Designing a minibinder against peroxisomal membrane protein 2

Our target is peroxisomal membrane protein 2 from Endopterygota, possibly just one domain of it: MALSKPIMNLLASYLQNLYLHPIKTKSITSCVVGSSASIASQLVAGDSLRLDPVLAYGLYGLLFGGSIPHYFYELVERIFPEEVVAFPLAKKLLFERLIFAPIMQAFSLYTLARFEGKNHQAALKQLFALYSTVLQANWKWLTLFQVINMAFVPPMLRVLFMNLVGFGWAMFVATKRRQQNQKKST

We start from this 91-residue minibinder: PSPKLEKAVKKMLIKQQKNGSNSKLVLLILFVPEEMKDEDALVKMLEKFLEDDDLTDEEMIKELMELFEKMDGDDPDWDEFKKFFGFDDDN

Predicted complex (target, then binder):
């Protein structure tokens, strides 16, 4: 069964822009995905919509969502070139999961709090309160979905699959951050 | 991936954006380099497309499909690609 023509046109346009303008396309995608995930997290909780988290996720995605992964991928290819390194795929995955993910999770939790307007001390408090829970979930679920993506998802759809995973992840983090803020206020 | 092939793919995608993108052609141009069995033949074909402004999008699709069928027609990923994006037209 073939894809409908409007969906095929949208996918082709997105992939074309991703190839020609990777940082710009990834940054806009991350901005939209992060903002939408914050909105969806608040709507699922039934709370009044607050714009502070939405803007924080949007700004984080725009500034860091395309640029950091782009340059990280370039770094990984220099560290583990396929022609000289044994088991390059496994080493790239382990480096990303064990070194990059912990650093980036800490960076994102702190930076999102600062973008919401929290001072340095409040941002650190949120980071330390959530870090272990969020990082363990990151290792468990995002590693699982990366394996599923590589093993079962057709190559042309892998980007789309990981965008959906990214949306779900951003909702999870937004939910955990909101829950932490509510616990403190009670 | 060869820098020569990447340059040709970029030029084709830019040309498609400028002239009105054909989704099937764009998807083929993005898929075919992933297989990378005979990069020289693919680069020559893309350079032909860039030089000849009289070729229609349908003619370019037909030539790319014929090239890939010749090189790797029994690849399961190619069969899945054709089926999913509607290239299984045996007219």
């Amino acid at each position: 069964m073939a894809l409908s023509k409007p969906i095929m046109n949208l996918l082709a346009s997105y992939l074309q822009n991703l190839y020609l303008h990777p940082i710009k396309t990834k940054s806009i995608t991350s901005c939209v995905v992060g903002s939408s995930a914050s909105i969806a997290s608040q709507l699922v909780a039934g709370d009044s919509l607050r714009l502070d988290p939405v803007l924080a996720y949007g700004l984080y995605g725009l500034l860091f969502g395309g640029s950091i992964p782009h340059y990280f991928y370039e770094l990984v290819e220099r560290i583990f070139p396929e022609e000289v390194v044994a088991f390059p795929l496994a080493k790239k995955l382990l480096f990303e999961r064990l070194i990059f993910a912990p650093i980036m999770q800490a960076f994102s939790l702190y930076t999102l709090a600062r973008f919401e307007g929290k001072n340095h001390q409040a941002a650190l408090k949120q980071l330390f309160a959530l870090y272990s829970t969020v990082l363990q979930a990151n290792w468990k679920w995002l590693t699982l979905f990366q394996v599923i993506n590589m093993a079962f998802v057709p190559p042309m759809l892998r980007v789309l699959f990981m965008n959906l995973v990214g949306f779900g992840w951003a909702m999870f983090v937004a939910t955990k951050r909101r829950q932490q803020n509510q616990k403190k206020s009670t | 991936p060869s820098p020569k092939l990447e340059k040709a793919v970029k030029k084709m995608l830019i040309k498609q954006q400028k002239n009105g993108s054909n989704s099937k052609l764009v998807l083929l141009i993005l898929f075919v380099p992933e297989e990378m069995k005979d990069e020289d033949a693919l680069v020559k074909m893309l350079e032909k497309f860039l030089e000849d402004d009289d070729l229609t999008d349908e003619e370019m699709i037909k030539e790319l499909m014929e090239l890939f069928e010749k090189m790797d027609g029994d690849d399961p990923d190619w069969d899945e690609f054709k089926k999913f994006f509607g290239f299984d037209d045996d007219n």

The site includes a target helix from Met8 to Leu20, facing binder helices 1 and 2. The target's first three residues and its Pro154 to Arg158 patch lie near binder helix 5. Every structure and binding outcome here is computed, and none has been measured. Each round mutates the best binder so far, which I call the template.

We begin with Val43→Glu, Met45→Lys and Lys83→Arg. The first two sit in helix 3, off the interface, while Lys83 grazes target Met1 and Ala2. According to the prediction, this variant binds about as well as the template, so we keep the starting design. Arg83 makes the same glancing contact, and binder Lys10 slips off target Tyr19, apparently at little cost.

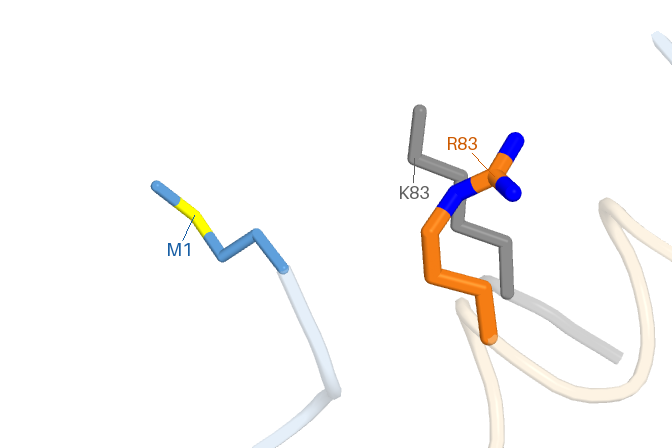
Lys83→Arg beside target Met1, with the old side chain gray, the new one orange and the target blue. Throughout, dashed lines are the polar contacts of just the one model drawn; the text goes by what most predictions agree on, which may be fewer bonds.

Round two is Ser23→Ala, in helix 2. The serine rests against target Met8 and Asn9 and hydrogen-bonds to the latter. The variant's affinity is estimated to be higher, and it becomes the template. Alanine keeps the packing without the hydrogen bond, so its preference for helices, or an easier burial, may outweigh that loss.

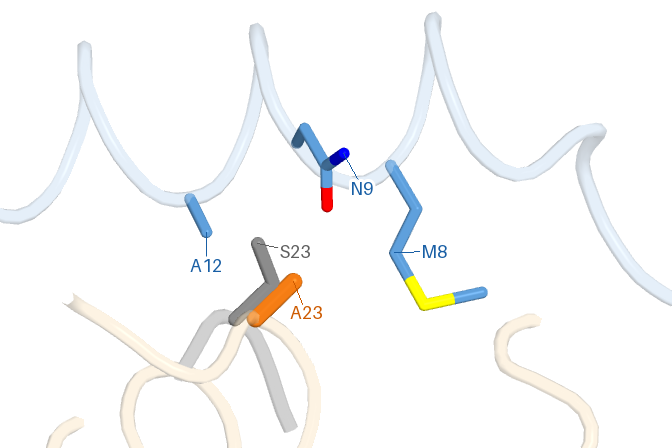
Ser23→Ala with target Met8, Asn9 and Ala12.

Next comes Ser21→Asn, at a loop residue that hydrogen-bonds to target Gln16. Given this mutation, the variant is expected to roughly equal the template, which stays. Asparagine bonds to the same partner, probably an even trade.

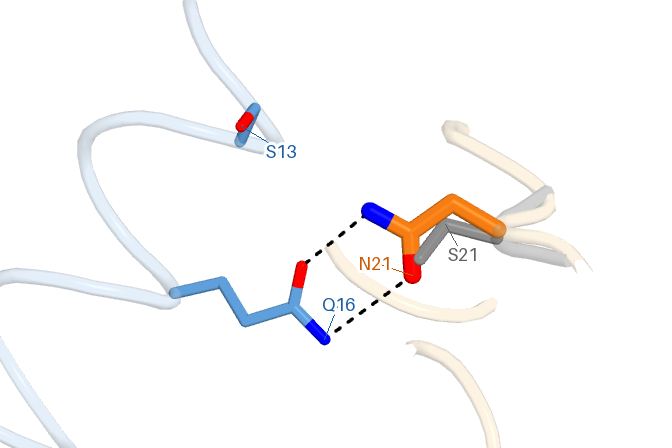
Ser21→Asn with target Ser13 and Gln16.

Round four combines Ala23→Asp, Lys24→Tyr and Phe84→Tyr. Ala23 touches target Met8 and Asn9, and Lys24 also meets that methionine. Phe84 lies against target Leu3 and Leu157, with a backbone hydrogen bond to Leu3. If tested, this variant is predicted to come out far behind the template. It has no reliable bound arrangement. Burying a charge at position 23 could be costly, but we cannot separate the mutations.

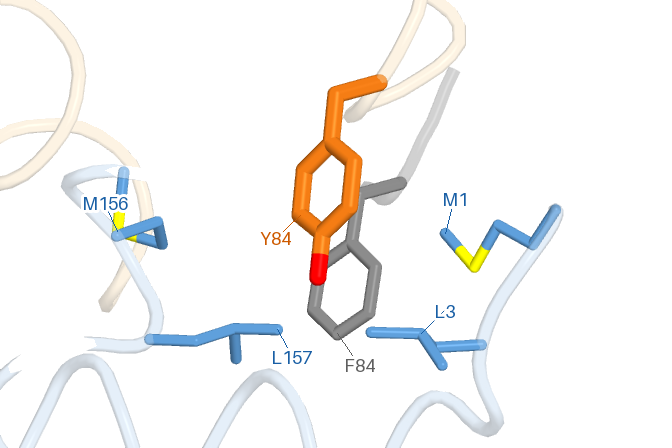
Phe84→Tyr with target Met1, Leu3, Met156 and Leu157.

Now take Leu27→Trp, in helix 2, where leucine contacts target Met8 and Ala12. Honestly, the modelled mutant looks like a step backward. Tryptophan additionally reaches target Leu11, Leu15 and Met156 and hydrogen-bonds to the Met8 backbone, yet binder Phe85 loses target Leu11. The big ring may be crowding a useful neighbor.

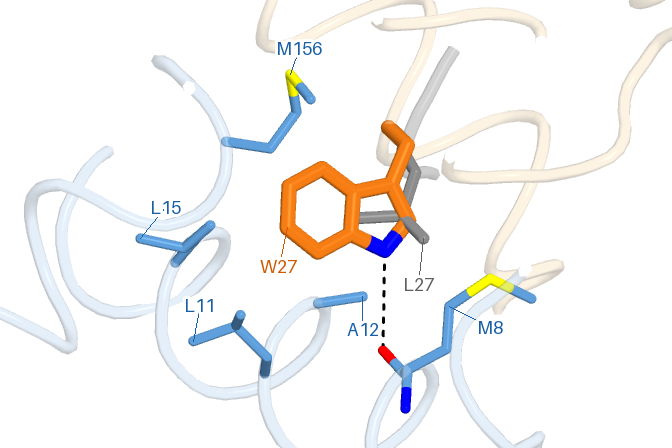
Leu27→Trp among target Met8, Leu11, Ala12, Leu15 and Met156.

Round six is Asp77→Tyr, at a helix 5 position with no lasting target contact. The prediction has it binding much like the template, so it is set aside. Tyrosine reaches target Pro154 and Pro155 while binder Phe84 loses target Leu157, and perhaps the two effects cancel.

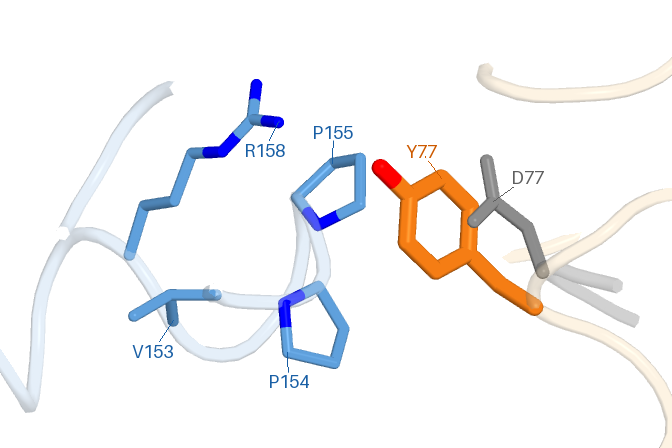
Asp77→Tyr with target Val153, Pro154, Pro155 and Arg158.

Round seven brings Ile14→Phe, Val26→Trp and Phe85→His. Ile14 touches target Leu20, Val26 meets target Ala12 and Gln16, and Phe85 nestles among target Leu3, Leu11 and Met156. Affinity is estimated to be far below the template's. The binder cannot be placed with confidence, so I can only suspect excess bulk, or a polar histidine in greasy surroundings.

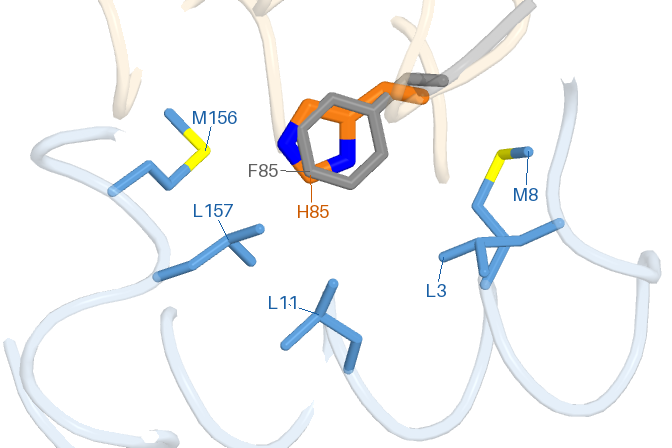
Phe85→His, laid onto the earlier design's pose, with target Leu3, Met8, Leu11, Met156 and Leu157.

Then we have Val9→Trp, Gln17→Ser and Phe81→Ile. Val9 contacts target Tyr19, and Phe81 contacts target Met156. Gln17 lies against target Gln16 and Leu20 and hydrogen-bonds to target Asn17. Given these mutations, binding is expected to fall far short of the template's. No trustworthy contacts emerge, though enlarging one interface residue while shrinking two could plausibly spoil the fit.

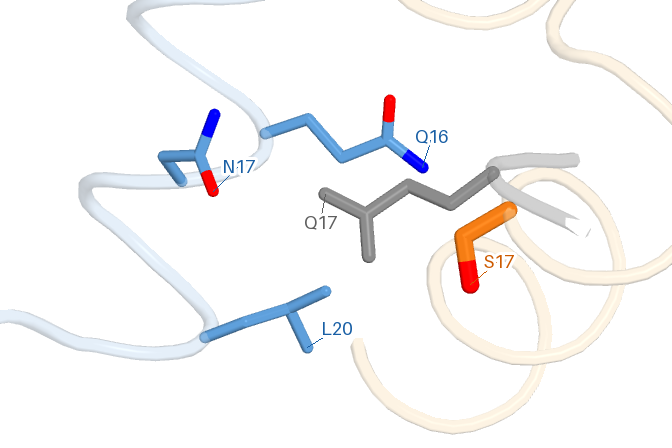
Gln17→Ser with target Gln16, Asn17 and Leu20.

Round nine is Leu13→Gln alone. This helix 1 leucine sits against target Gln16, Tyr19 and Leu20, and its backbone hydrogen-bonds to Gln16. In a test, the mutant is predicted to finish far behind the template. Its position on the target is uncertain. Glutamine is similar in size but polar, which suggests that this spot depends on hydrophobic packing.

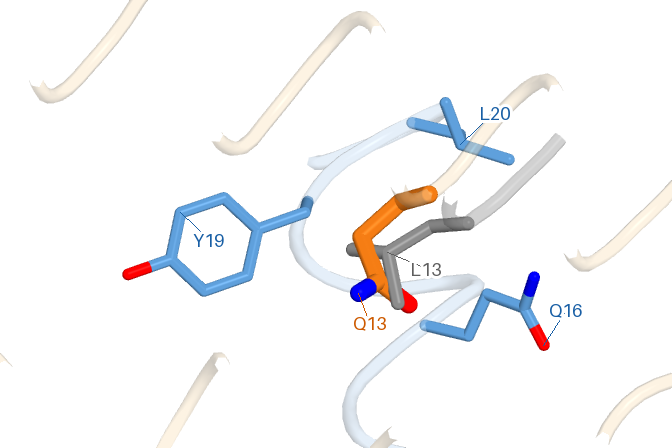
Leu13→Gln with target Gln16, Tyr19 and Leu20.

Round ten joins Lys10→Trp, Val26→Ala and Gly86→Tyr. Lys10 lies along target Tyr19 and Leu20, Val26 covers target Ala12 and Gln16, and loop residue Gly86 brushes target Ala2. Frankly, the computed result looks like a large step backward. Without a dependable complex, lost packing at 26 and added bulk elsewhere both remain possible causes.

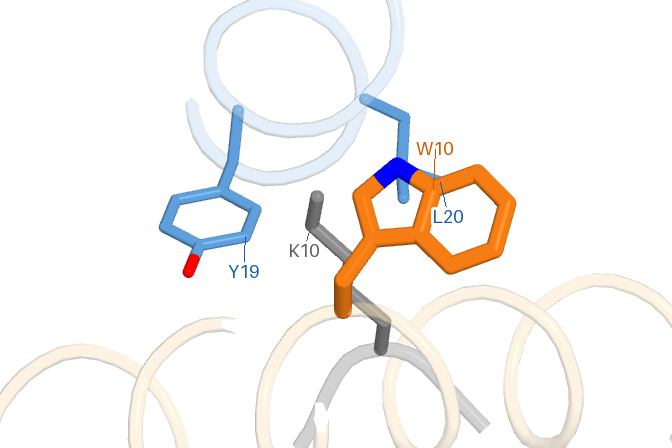
Lys10→Trp with target Tyr19 and Leu20.

Next are Glu6→Ser, Leu13→Tyr and Ala23→Leu. Glu6 skims target Tyr19, Leu13 sits against target Gln16, Tyr19 and Leu20, and Ala23 faces target Met8 and Asn9. According to the prediction, this variant binds far worse than the template. No clear binding mode appears. Positions 13 and 23 may lack room for larger residues, though neither change is isolated.

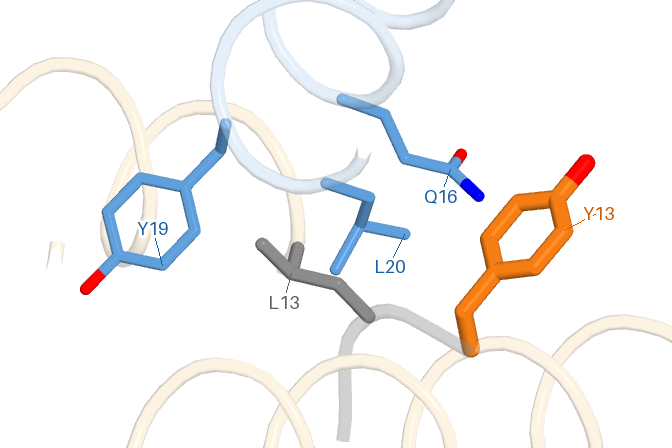
Leu13→Tyr with target Gln16, Tyr19 and Leu20.

Round twelve is Met45→Leu, off the interface in helix 3. Its affinity is estimated to be close to the template's, and we leave it behind. Leucine makes no lasting target contact either, which probably explains the tie.

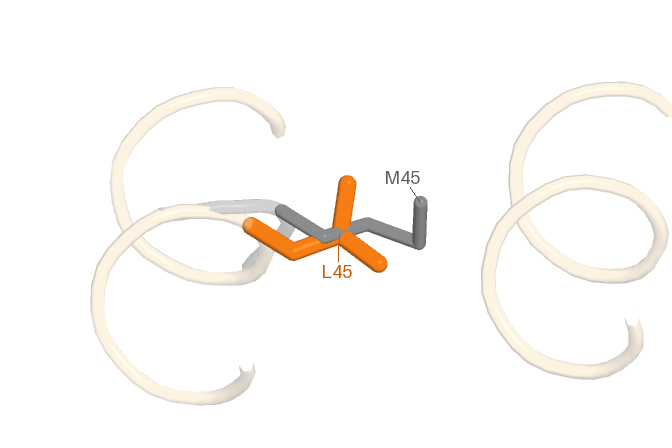
Met45→Leu, with no target residue near enough to draw.

Now we combine Ser21→Asn, Asp77→Tyr and Phe84→Met. Recall that Ser21 bonds to target Gln16, Asp77 has no steady partner there, and Phe84 touches target Leu3 and Leu157. Given all three, the variant is expected to surpass the template in binding, and it takes over. Asn21 keeps its hydrogen bond, Tyr77 reaches target Pro154 and Pro155, and Met84 preserves both the packing and the backbone bond. Binder Leu27 also gains target Leu11. The first two mutations were neutral alone, so flexible methionine may let Tyr77 settle without sacrificing target Leu157, but Met84 is never tried by itself.

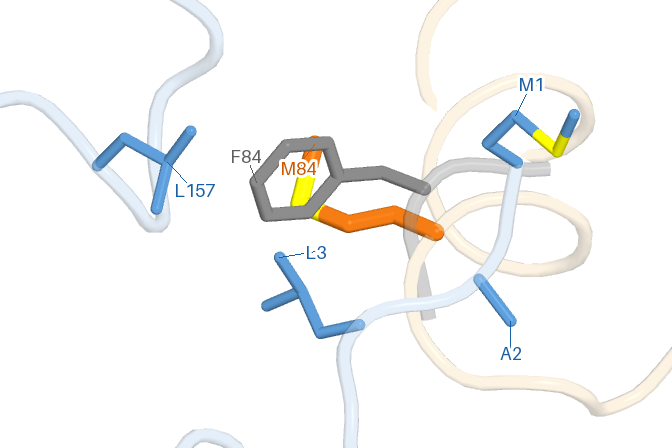
Phe84→Met with target Met1, Ala2, Leu3 and Leu157.

Round fourteen is Leu13→Ser, Ala23→Ser and Val26→Glu. Leu13 still meets target Gln16, Tyr19 and Leu20, Ala23 touches target Asn9, and Val26 covers target Ala12 and Gln16. If tested, it is expected to trail far behind the new template. The contacts cannot be read reliably, but making these nonpolar residues polar probably removes favorable burial.

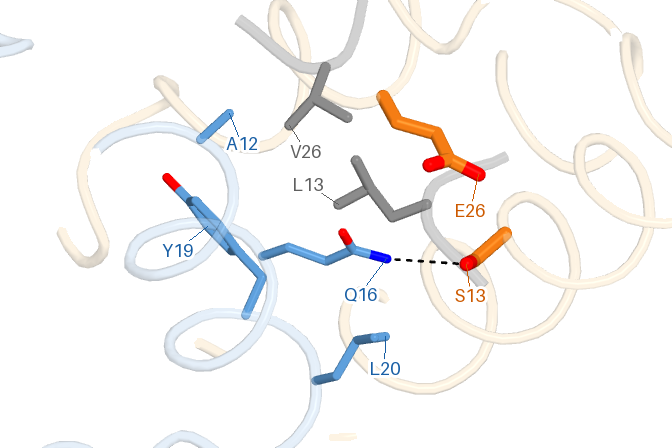
Leu13→Ser and Val26→Glu with target Ala12, Gln16, Tyr19 and Leu20.

Next, Lys70→Glu reverses a charge in helix 4, outside the interface. Honestly, the prediction looks like a wash, and the template stands. Glutamate does not engage the target either, so this charge seems to matter little.

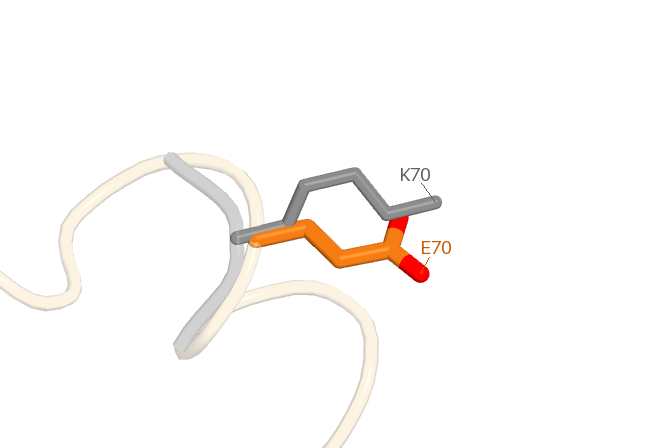
Lys70→Glu, with no target residue near enough to draw.

Round sixteen tries Leu13→Phe, Gln17→Met and Leu30→Ile. Leu13 has its usual partners, Gln17 touches target Gln16 and bonds to target Asn17, and Leu30 rests on target Leu15 and Tyr19. The prediction says this variant binds far worse than the template. No convincing complex forms in the model. All the replacements are hydrophobic, so shape, or the lost polar group, may be responsible.

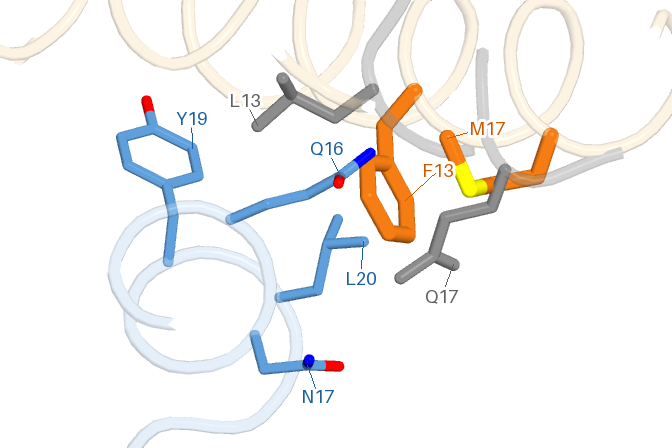
Leu13→Phe and Gln17→Met, laid onto the earlier design's pose, with target Gln16, Asn17, Tyr19 and Leu20.

Round seventeen makes Lys15→Arg in helix 1, with Pro33→Ala and Glu35→His in helix 2. None of the old residues steadily touches the target. Affinity is estimated to be higher than the template's, and all three are kept. His35 now meets target Pro155, and binder Met84 gains target Pro154, while Arg15 and Ala33 stay off the interface. The new packing may help, as may removing a proline from a helix, but we cannot divide the credit.

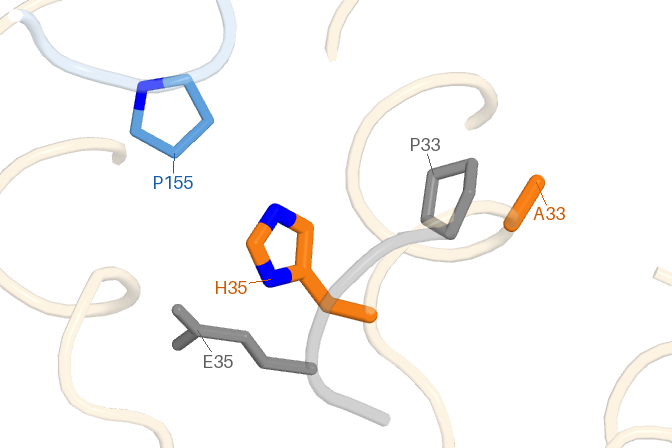
Glu35→His and Pro33→Ala with target Pro155.

That is our best design overall, predicted to bind far better than the start. It carries Lys15→Arg, Ser21→Asn, Ser23→Ala, Pro33→Ala, Glu35→His, Asp77→Tyr and Phe84→Met: PSPKLEKAVKKMLIRQQKNGNNAKLVLLILFVAEHMKDEDALVKMLEKFLEDDDLTDEEMIKELMELFEKMDGDDPYWDEFKKMFGFDDDN

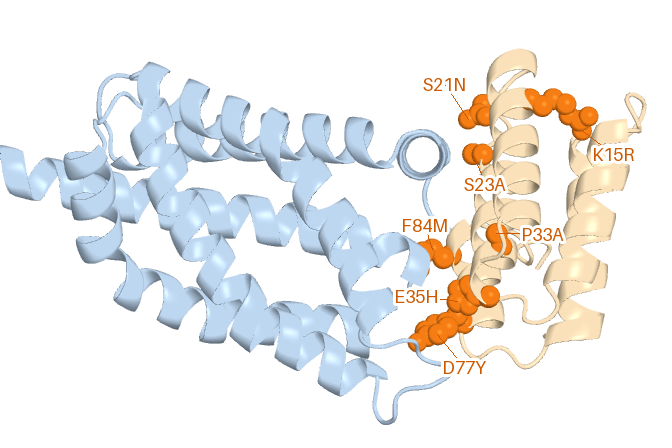
The final complex, with the target pale blue, the binder pale orange and side chains that differ from the start as orange spheres.

So what does this target want? The predictions favor a closely fitted, largely nonpolar face along its Met8 to Leu20 helix. Binder Leu13 has the clearest support, alongside a small alanine at 23 and medium aliphatic residues at 9, 14, 26, 27 and 30. At 21, either serine or asparagine supplies a hydrogen bond to target Gln16.

Around target Leu3 and the Pro154 to Arg158 patch, they favor hydrophobic binder residues Phe81, Met84 and Phe85, with the backbone bond from 84 intact. Binder His35 and Tyr77 set rings against target Pro155, and Tyr77 ends up hydrogen-bonded to target Arg158, although these gains come only in combinations.

The predictions argue against a polar residue at binder position 13 and tryptophan at 27. Less certainly, because those mutations come in groups, they also disfavor aromatics at 13 and charge or bulk at 23 and 26. The changes tried in helices 3 and 4 offer no predicted benefit.